# A nanobody against ribosomal protein uL30

## The starting design

The starting design is a 126-residue nanobody modelled against uL30, a protein of the large ribosomal subunit, from Actinomycetes.

Target sequence: MSQLKITQVRSTIGARWKQRESLRTLGLRRIRHSVIREDNPQTRGLIAVVSHLVEVAPADASSAGTGGSKK

Starting nanobody: EVQLVESGGGLVQPGGSLRLSCAASGRTSSTIAMAWYRQAPGKGRELVAGIFSDGDTEYADSVKGRFTISRDNAKNTLYLQMNSLRPEDTAVYYCVALVLEPGPYNPSPYYPNDYWGQGTLVTVSS

This is the structural model for those sequences.
């Protein structure tokens, strides 16, 4: 049920082979691209290897979203 | 726990061909990429060719057009077809697999870990 929105926020320039393959396995190919993945041990381990290249947020079904800037 | 066993290395004349094989055993279903690296005397290890989980391949510029990486998923075997061999291709060739495994804690995420074979020597000389 739990899902994660994973967004690539840095390029793969200088990334090691393990890191490039982890992004590819997540489905991330380019900066500012996002994927929705199940929150499971495999996804968490891949994220950990590339934690400096991505941002992760909960992707609960629409009900969790608070849109826009809120100040 | 994945084991990699390389074979097919040996002595070959310049212009010759060799086919390296790498048999993978153990928990191979979580393998997300495989590759061949090589290490020439006095140099560091360098990527020769890789094959990724989506089937995409990658080659070092020095081997493009001469080497072909392939994988037989039914046999869990990685191949490197090396043609038009040159003396500068002389090196120990290593099979490498990137495998998604749980960490040491319980419960744990599954981390990509690399496994290396023992290497097979390729010598290209008259």
């Amino acid at each position: 049920m739990s899902q994660l929105k994973i967004t690539q926020v840095r390029s793969t320039i200088g990334a090691r082979w393990k890191q490039r393959e982890s992004l590819r396995t997540l489905g991330l190919r380019r900066i500012r691209h996002s994927v929705i993945r199940e929150d499971n041990p495999q996804t968490r381990g891949l994220i950990a290897v590339v934690s400096h290249l991505v941002e992760v947020a909960p992707a609960d079904a629409s009900s969790a979203g608070t849109g826009g800037s809120k100040k | 726990e994945v084991q990699l066993v390389e074979s097919g290395g040996g002595l070959v004349q310049p212009g010759g061909s060799l086919r390296l094989s790498c048999a993978a055993s153990g928990r191979t279903s979580s393998t997300i990429a495989m590759a061949w690296y090589r290490q020439a005397p006095g140099k560091g290890r360098e990527l020769v060719a890789g094959i990724f989980s989506d089937g995409d391949t990658e080659y070092a510029d020095s081997v493009k057009g001469r080497f072909t990486i392939s994988r037989d998923n039914a046999k869990n075997t990685l191949y490197l077809q090396m043609n038009s061999l040159r003396p500068e291709d002389t090196a120990v060739y290593y099979c490498v697999a990137l495998v998604l495994e749980p960490g040491p804690y319980n419960p744990s995420p599954y981390y990509p870990n690399d496994y290396w074979g023992q290497g097979t020597l390729v010598t290209v000389s008259s």

All structures and mutational effects here come from computation, not experiment. Residues are numbered sequentially along each chain, without an antibody numbering scheme.

The nanobody sits on a largely helical surface. Its Ala33 and Ala35 in CDR1, with Val96 and Leu98 in CDR3, gather around target Trp17. In CDR2, Phe52 lies against target Glu21 and Arg24, while Asp56 and Glu58 form salt bridges with target Arg24 and Arg20, respectively. The long CDR3 also covers the target from Pro41 to Val49 and pairs its Asp114 with target Lys18.

Each trial mutates the best design so far, called the parent sequence, and only an improvement replaces it.

## Trial 1: D56S

Set against the parent sequence, the D56S variant is about equal in predicted binding. Serine gives up the salt bridge and only grazes target Arg24, and binder Leu98 loses contact with target Glu21. The bridge seems to contribute little, as is common when water competes for the charges. The parent keeps Asp56.

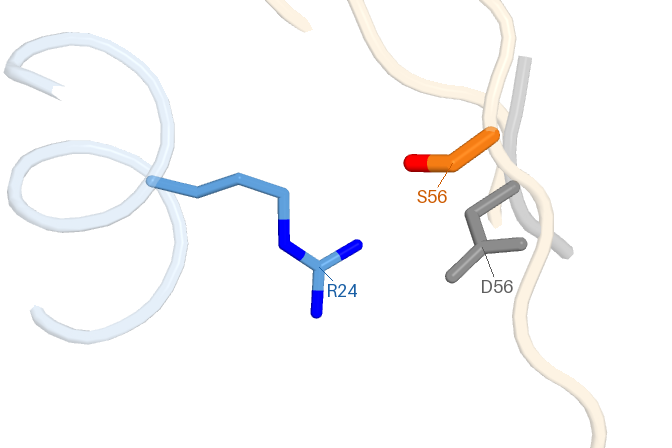
D56S beside target Arg24, with the old side chain gray, the new one orange and target residues blue. Throughout, dashed lines are the polar contacts of just the one model drawn; the text counts only contacts that most of the models share.

## Trial 2: L98N

The L98N form is predicted to grip the target less tightly. Leucine packs against target Trp17, Lys18 and Glu21, whereas the asparagine variant has no reliable placement. A polar amide probably makes a poor partner for an indole ring and the hydrocarbon stems of charged side chains.

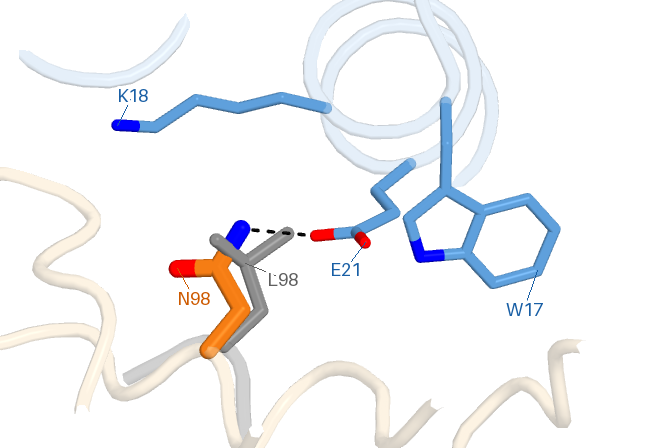
L98N among target Trp17, Lys18 and Glu21.

## Trial 3: S108R/P112L

Following S108R/P112L, the modelled complex shows greatly improved binding. Binder Arg108 rests on target Pro41, which serine only brushes. Leu112 retains proline's backbone hydrogen bond to target Lys18 and its packing against Lys18 and Val49, and also reaches target Ser22. Elsewhere, binder Ile32 meets target Glu21, while binder Pro109 and Tyr111 leave target Arg44 and Gly45, respectively.

Fuller packing by larger side chains may explain the gain, though neither mutation can be credited alone. Both enter the parent sequence.

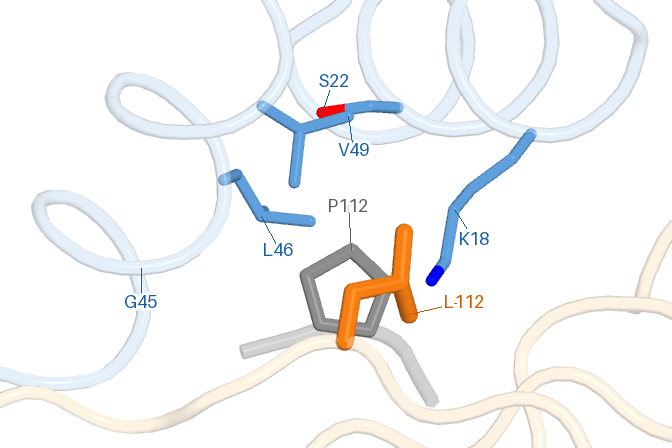
P112L with target Lys18, Ser22, Gly45, Leu46 and Val49.

## Trial 4: Y110L

With the new parent as the baseline, Y110L sharply lowers predicted affinity. Leucine still touches target Pro41 and Gln42, but the hydrogen bond to Gln42 and the backbone-to-backbone bond with Pro41 both disappear. Leucine has the same backbone groups as tyrosine, so the aromatic side chain may be what holds the loop in position to use them.

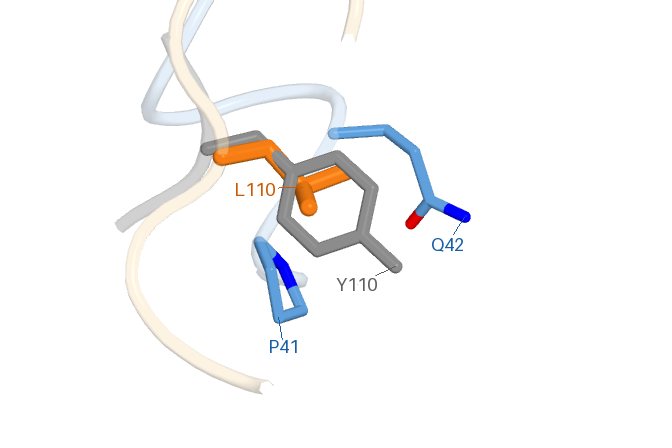
Y110L beside target Pro41 and Gln42.

## Trial 5: M34Y/V96M

M34Y/V96M makes for a worse predicted binder. Binder position 34 remains at the fringe of target Trp17, and position 96 still packs against it. These unchanged contacts neither explain the loss nor show which mutation causes it.

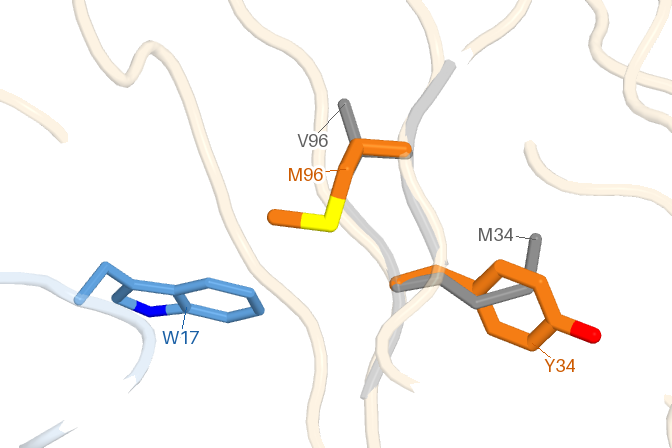
M34Y/V96M around target Trp17.

## Trial 6: E58D/P107L

Compared with the parent sequence, E58D/P107L has inferior computed binding. The shorter Asp58 trades a salt bridge with target Arg20 for one with Arg24, and remains near the like charge of target Glu21. Leu107 loses proline's faint contact with target Pro41, while binder Pro109 regains target Arg44. The exchanged bridge or a loop loosened by losing proline could be responsible.

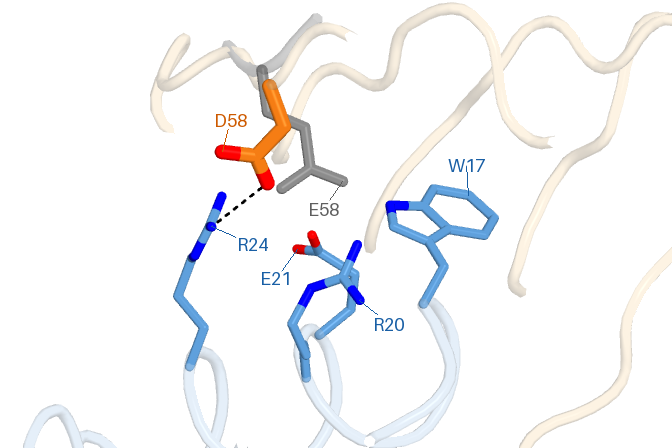
E58D with target Trp17, Arg20, Glu21 and Arg24.

## Trial 7: A33M

The A33M form is expected to hold the target far less tightly. Alanine fits its single methyl group against target Trp17 and Glu21, and with methionine the binding arrangement becomes uncertain. The likely reason is a lack of room for the longer side chain.

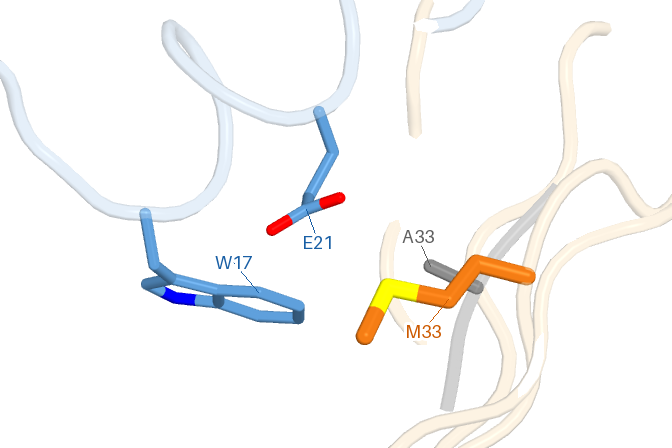
A33M next to target Trp17 and Glu21.

## Trial 8: L98I/Y110L

After L98I/Y110L, the complex shows severely impaired predicted binding. The mutations alter both the packing around target Trp17 and the residue that hydrogen-bonds to target Pro41 and Gln42, and no dependable structure emerges. Y110L is already very costly alone, so this result says little about isoleucine.

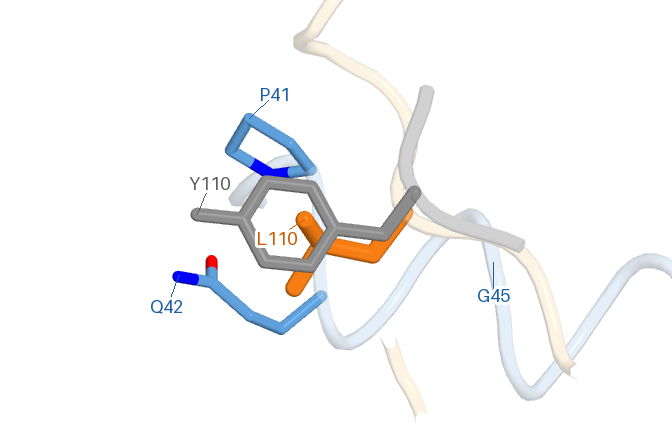
Y110L near target Pro41, Gln42 and Gly45, with the variant laid onto the parent's pose.

## Trial 9: L98Y

Relative to the parent sequence, L98Y greatly lowers computed affinity. Leucine's fit against target Trp17, Lys18 and Glu21 gives way to a complex too uncertain to interpret. Tyrosine offers ample packing surface, but its long, rigid ring probably has an unsuitable shape for this space.

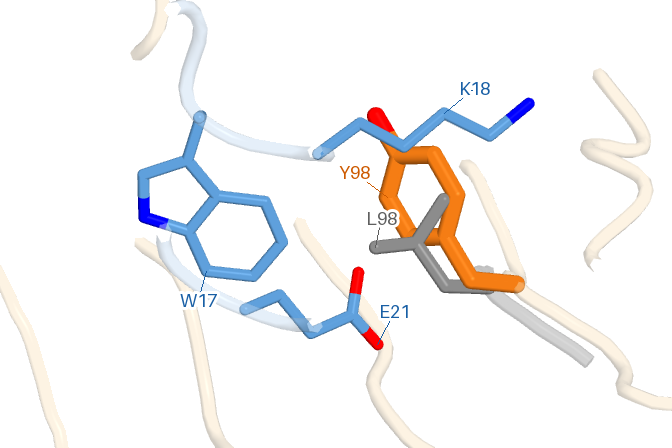
L98Y among target Trp17, Lys18 and Glu21.

## Trial 10: E58W

E58W yields a weaker binder in the prediction. Tryptophan removes the negative charge near target Glu21, but it also gives up the salt bridge to target Arg20, which it hardly reaches. Binder Asp56 gains packing against target Arg24. Together with trial 6, this suggests that the Arg20 bridge is worth the nearby repulsion.

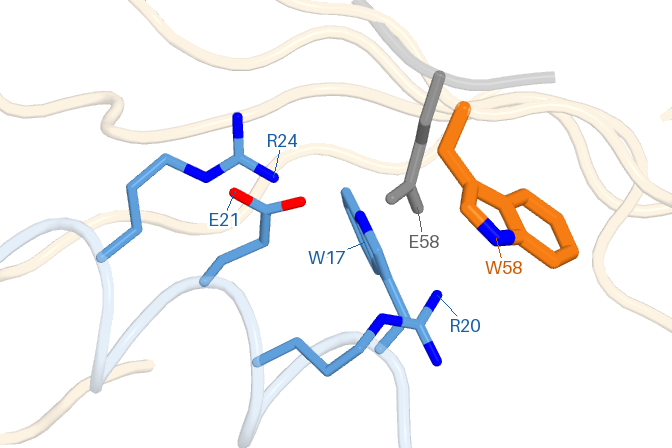
E58W with target Trp17, Arg20, Glu21 and Arg24.

## Trial 11: A35V

Set against the parent sequence, A35V is far inferior in predicted binding. Binder Ala35 lies directly against target Trp17, and the valine variant cannot be placed with confidence. Valine adds just two methyl groups, which implies a very close fit around the indole.

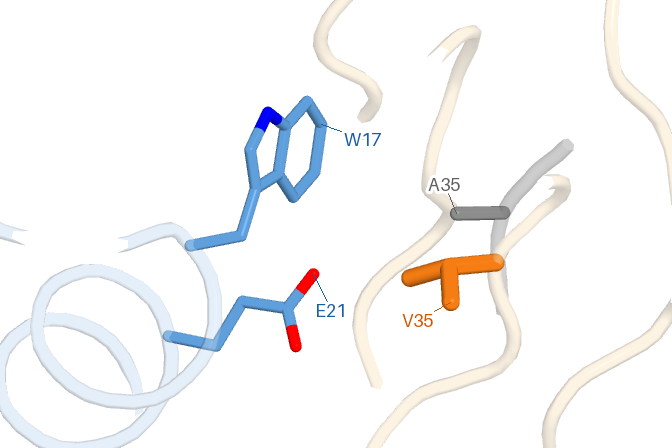
A35V beside target Trp17 and Glu21.

## Trial 12: L98V

The L98V form has a much weaker modelled grip on the target. No trustworthy arrangement replaces leucine's contacts with target Trp17, Lys18 and Glu21. Valine is shorter and branches nearer the backbone, so hydrophobicity without leucine's reach and shape appears insufficient.

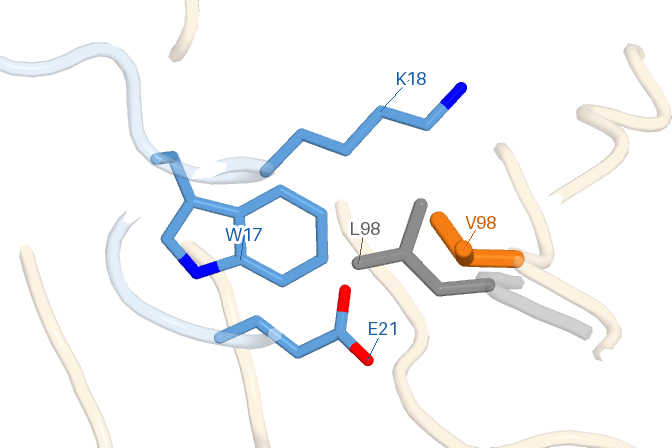
L98V among target Trp17, Lys18 and Glu21.

## Trial 13: Y110F/L112Y

Following Y110F/L112Y, computed binding is heavily impaired. Phenylalanine lacks the hydroxyl that may supply Tyr110's hydrogen bond to target Gln42. Tyrosine at 112 puts a large ring where leucine meets target Lys18, Ser22 and Val49. Lost bonding and crowding are both plausible, but the variant's structure is unreliable and the two effects cannot be separated.

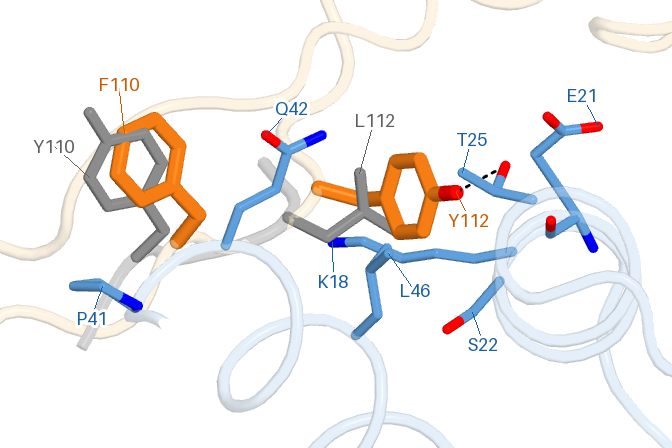
Y110F/L112Y with target residues including Lys18, Ser22, Pro41 and Gln42.

## Trial 14: A35K

With the parent sequence as the baseline, A35K steeply lowers expected affinity. A long, charged side chain replaces the methyl group against target Trp17, and the model settles on no clear binding mode. As valine also fares badly here, size is the simplest explanation, perhaps compounded by burying a charge.

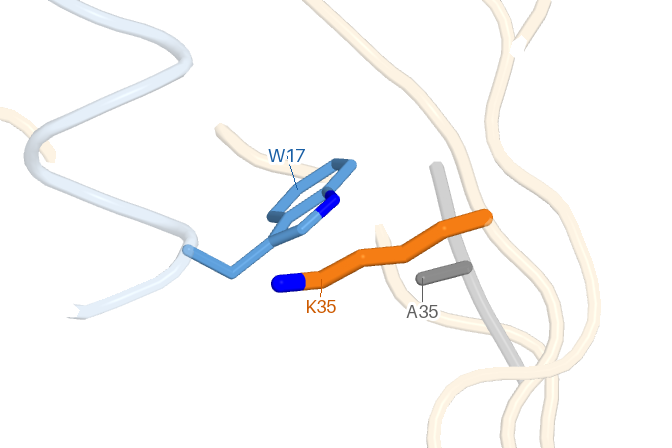
A35K next to target Trp17.

## Trial 15: R108D

R108D makes for a better predicted binder than the parent, which still dates from trial 3. Aspartate keeps the packing against target Pro41 and adds a salt bridge to target Arg44. Binder Pro109 also settles against Arg44, and binder Asp114 gains packing with target Lys18. An acid presumably suits the neighbourhood of an arginine better than a second positive charge does. Asp108 is carried forward.

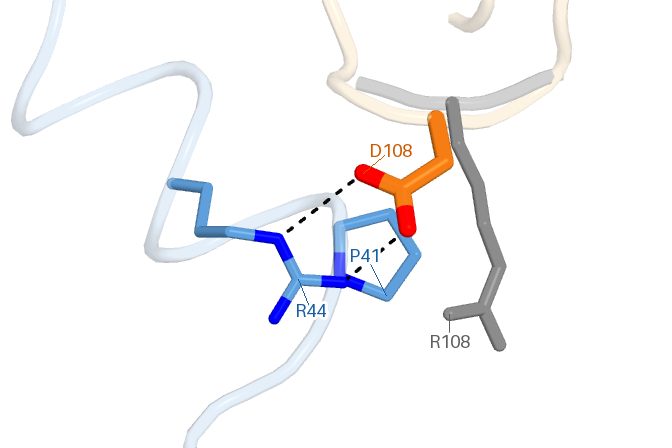
R108D beside target Pro41 and Arg44.

## Trial 16: F52G

Compared with the updated parent sequence, F52G has superior predicted binding. The ring's packing against target Arg24 and Thr25 disappears, and glycine only skims target Glu21. Binder Ile32 and Asp114 lose packing with target Glu21 and Lys18, respectively, but binder Asp54 gains a salt bridge to target Arg29.

Removing the ring, or adding glycine's flexibility, may let CDR2 reach this arginine in a target loop. A side chain can make contacts and still be an unfavorable choice. Gly52 joins the parent sequence.

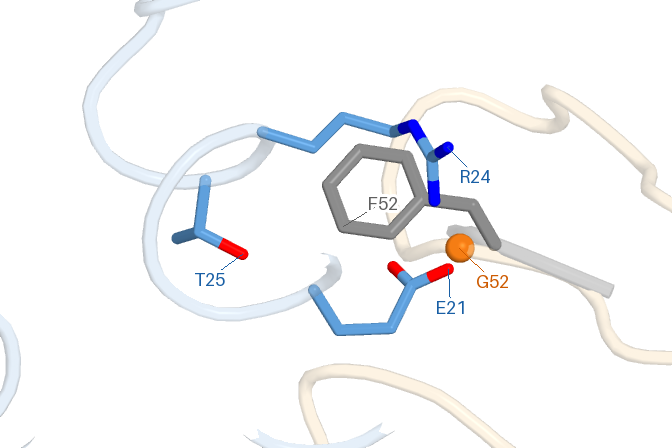
F52G with target Glu21, Arg24 and Thr25.

## Trial 17: L98I

The L98I form is predicted to grip the target less tightly. Isoleucine touches the same target residues as leucine, Trp17, Lys18 and Glu21, so the contacts alone do not explain the loss. Its different branch point may make the fit less snug.

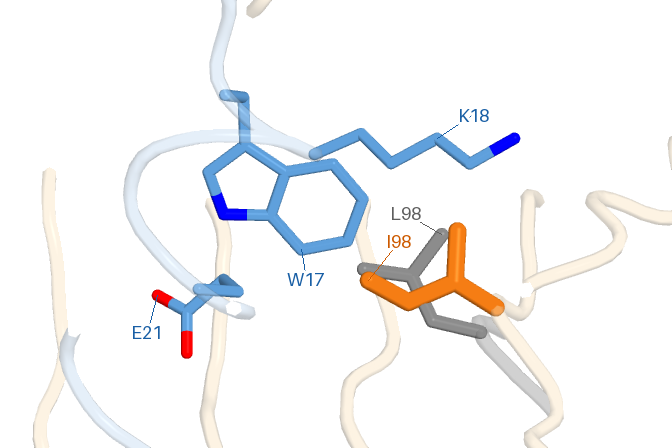
L98I among target Trp17, Lys18 and Glu21.

## Trial 18: L100V

Following L100V, the modelled complex shows impaired binding. Valine still meets target Gln42 and Leu46, and binder Leu112 now reaches Leu46 too. However, binder Pro109 leaves target Arg44, and binder Tyr110 loses its hydrogen bond to Gln42. Shortening one side chain seems to shift other parts of CDR3, and the parent keeps Leu100.

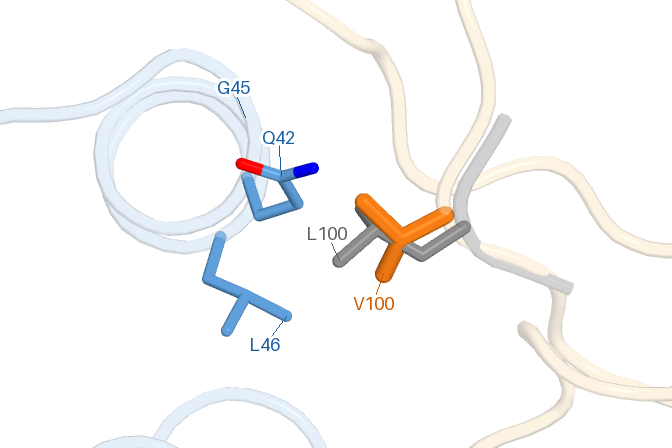
L100V with target Gln42, Gly45 and Leu46.

## The final design

The best design is the one from trial 16. It carries F52G/S108D/P112L relative to the start and has far better predicted binding, with a confidently modelled interface.

Final sequence: EVQLVESGGGLVQPGGSLRLSCAASGRTSSTIAMAWYRQAPGKGRELVAGIGSDGDTEYADSVKGRFTISRDNAKNTLYLQMNSLRPEDTAVYYCVALVLEPGPYNPDPYYLNDYWGQGTLVTVSS

In this model, binder framework residues Tyr37 and Leu47 help surround target Trp17, and binder Asp54 and Asp56 both pair with target Arg29. The bridge from binder Asp108 to target Arg44 and the contact from binder Leu112 to target Ser22 are absent, so neither should be treated as a fixed feature.

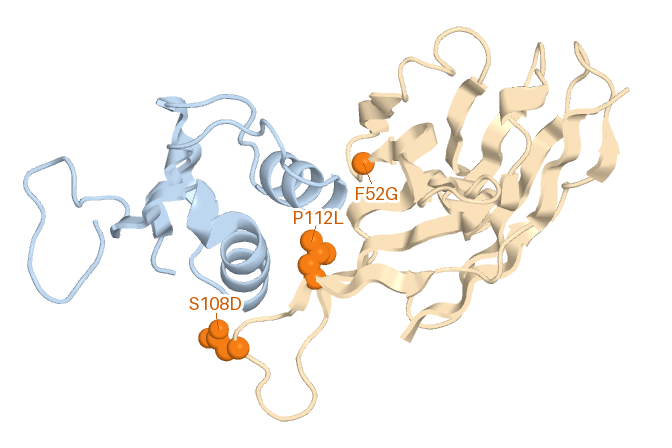
The final complex, with the target pale blue, the binder pale orange and side chains that differ from the start as orange spheres.

## What this target wants from a binder

The predictions favor a closely fitted nonpolar pocket around target Trp17, with small alanines at binder positions 33 and 35 and leucine at 98. Larger residues at the alanine sites are best avoided, and polar, aromatic, shorter and differently branched replacements for Leu98 all fare worse.

Further along CDR3, they favor leucine at 100 against target Gln42 and Leu46, and tyrosine at 110 with its hydrogen bonds to target Pro41 and Gln42. Smaller side chains here keep the packing but cost hydrogen bonds. Leucine at 112 appears to suit target Lys18 and Val49, although its support comes from paired mutations.

Around this core, the predictions favor acidic binder residues facing the target's basic ones: Glu58 by Arg20, Asp108 near Arg44 and Asp54 by Arg29, with glycine in place of a bulky ring at binder position 52.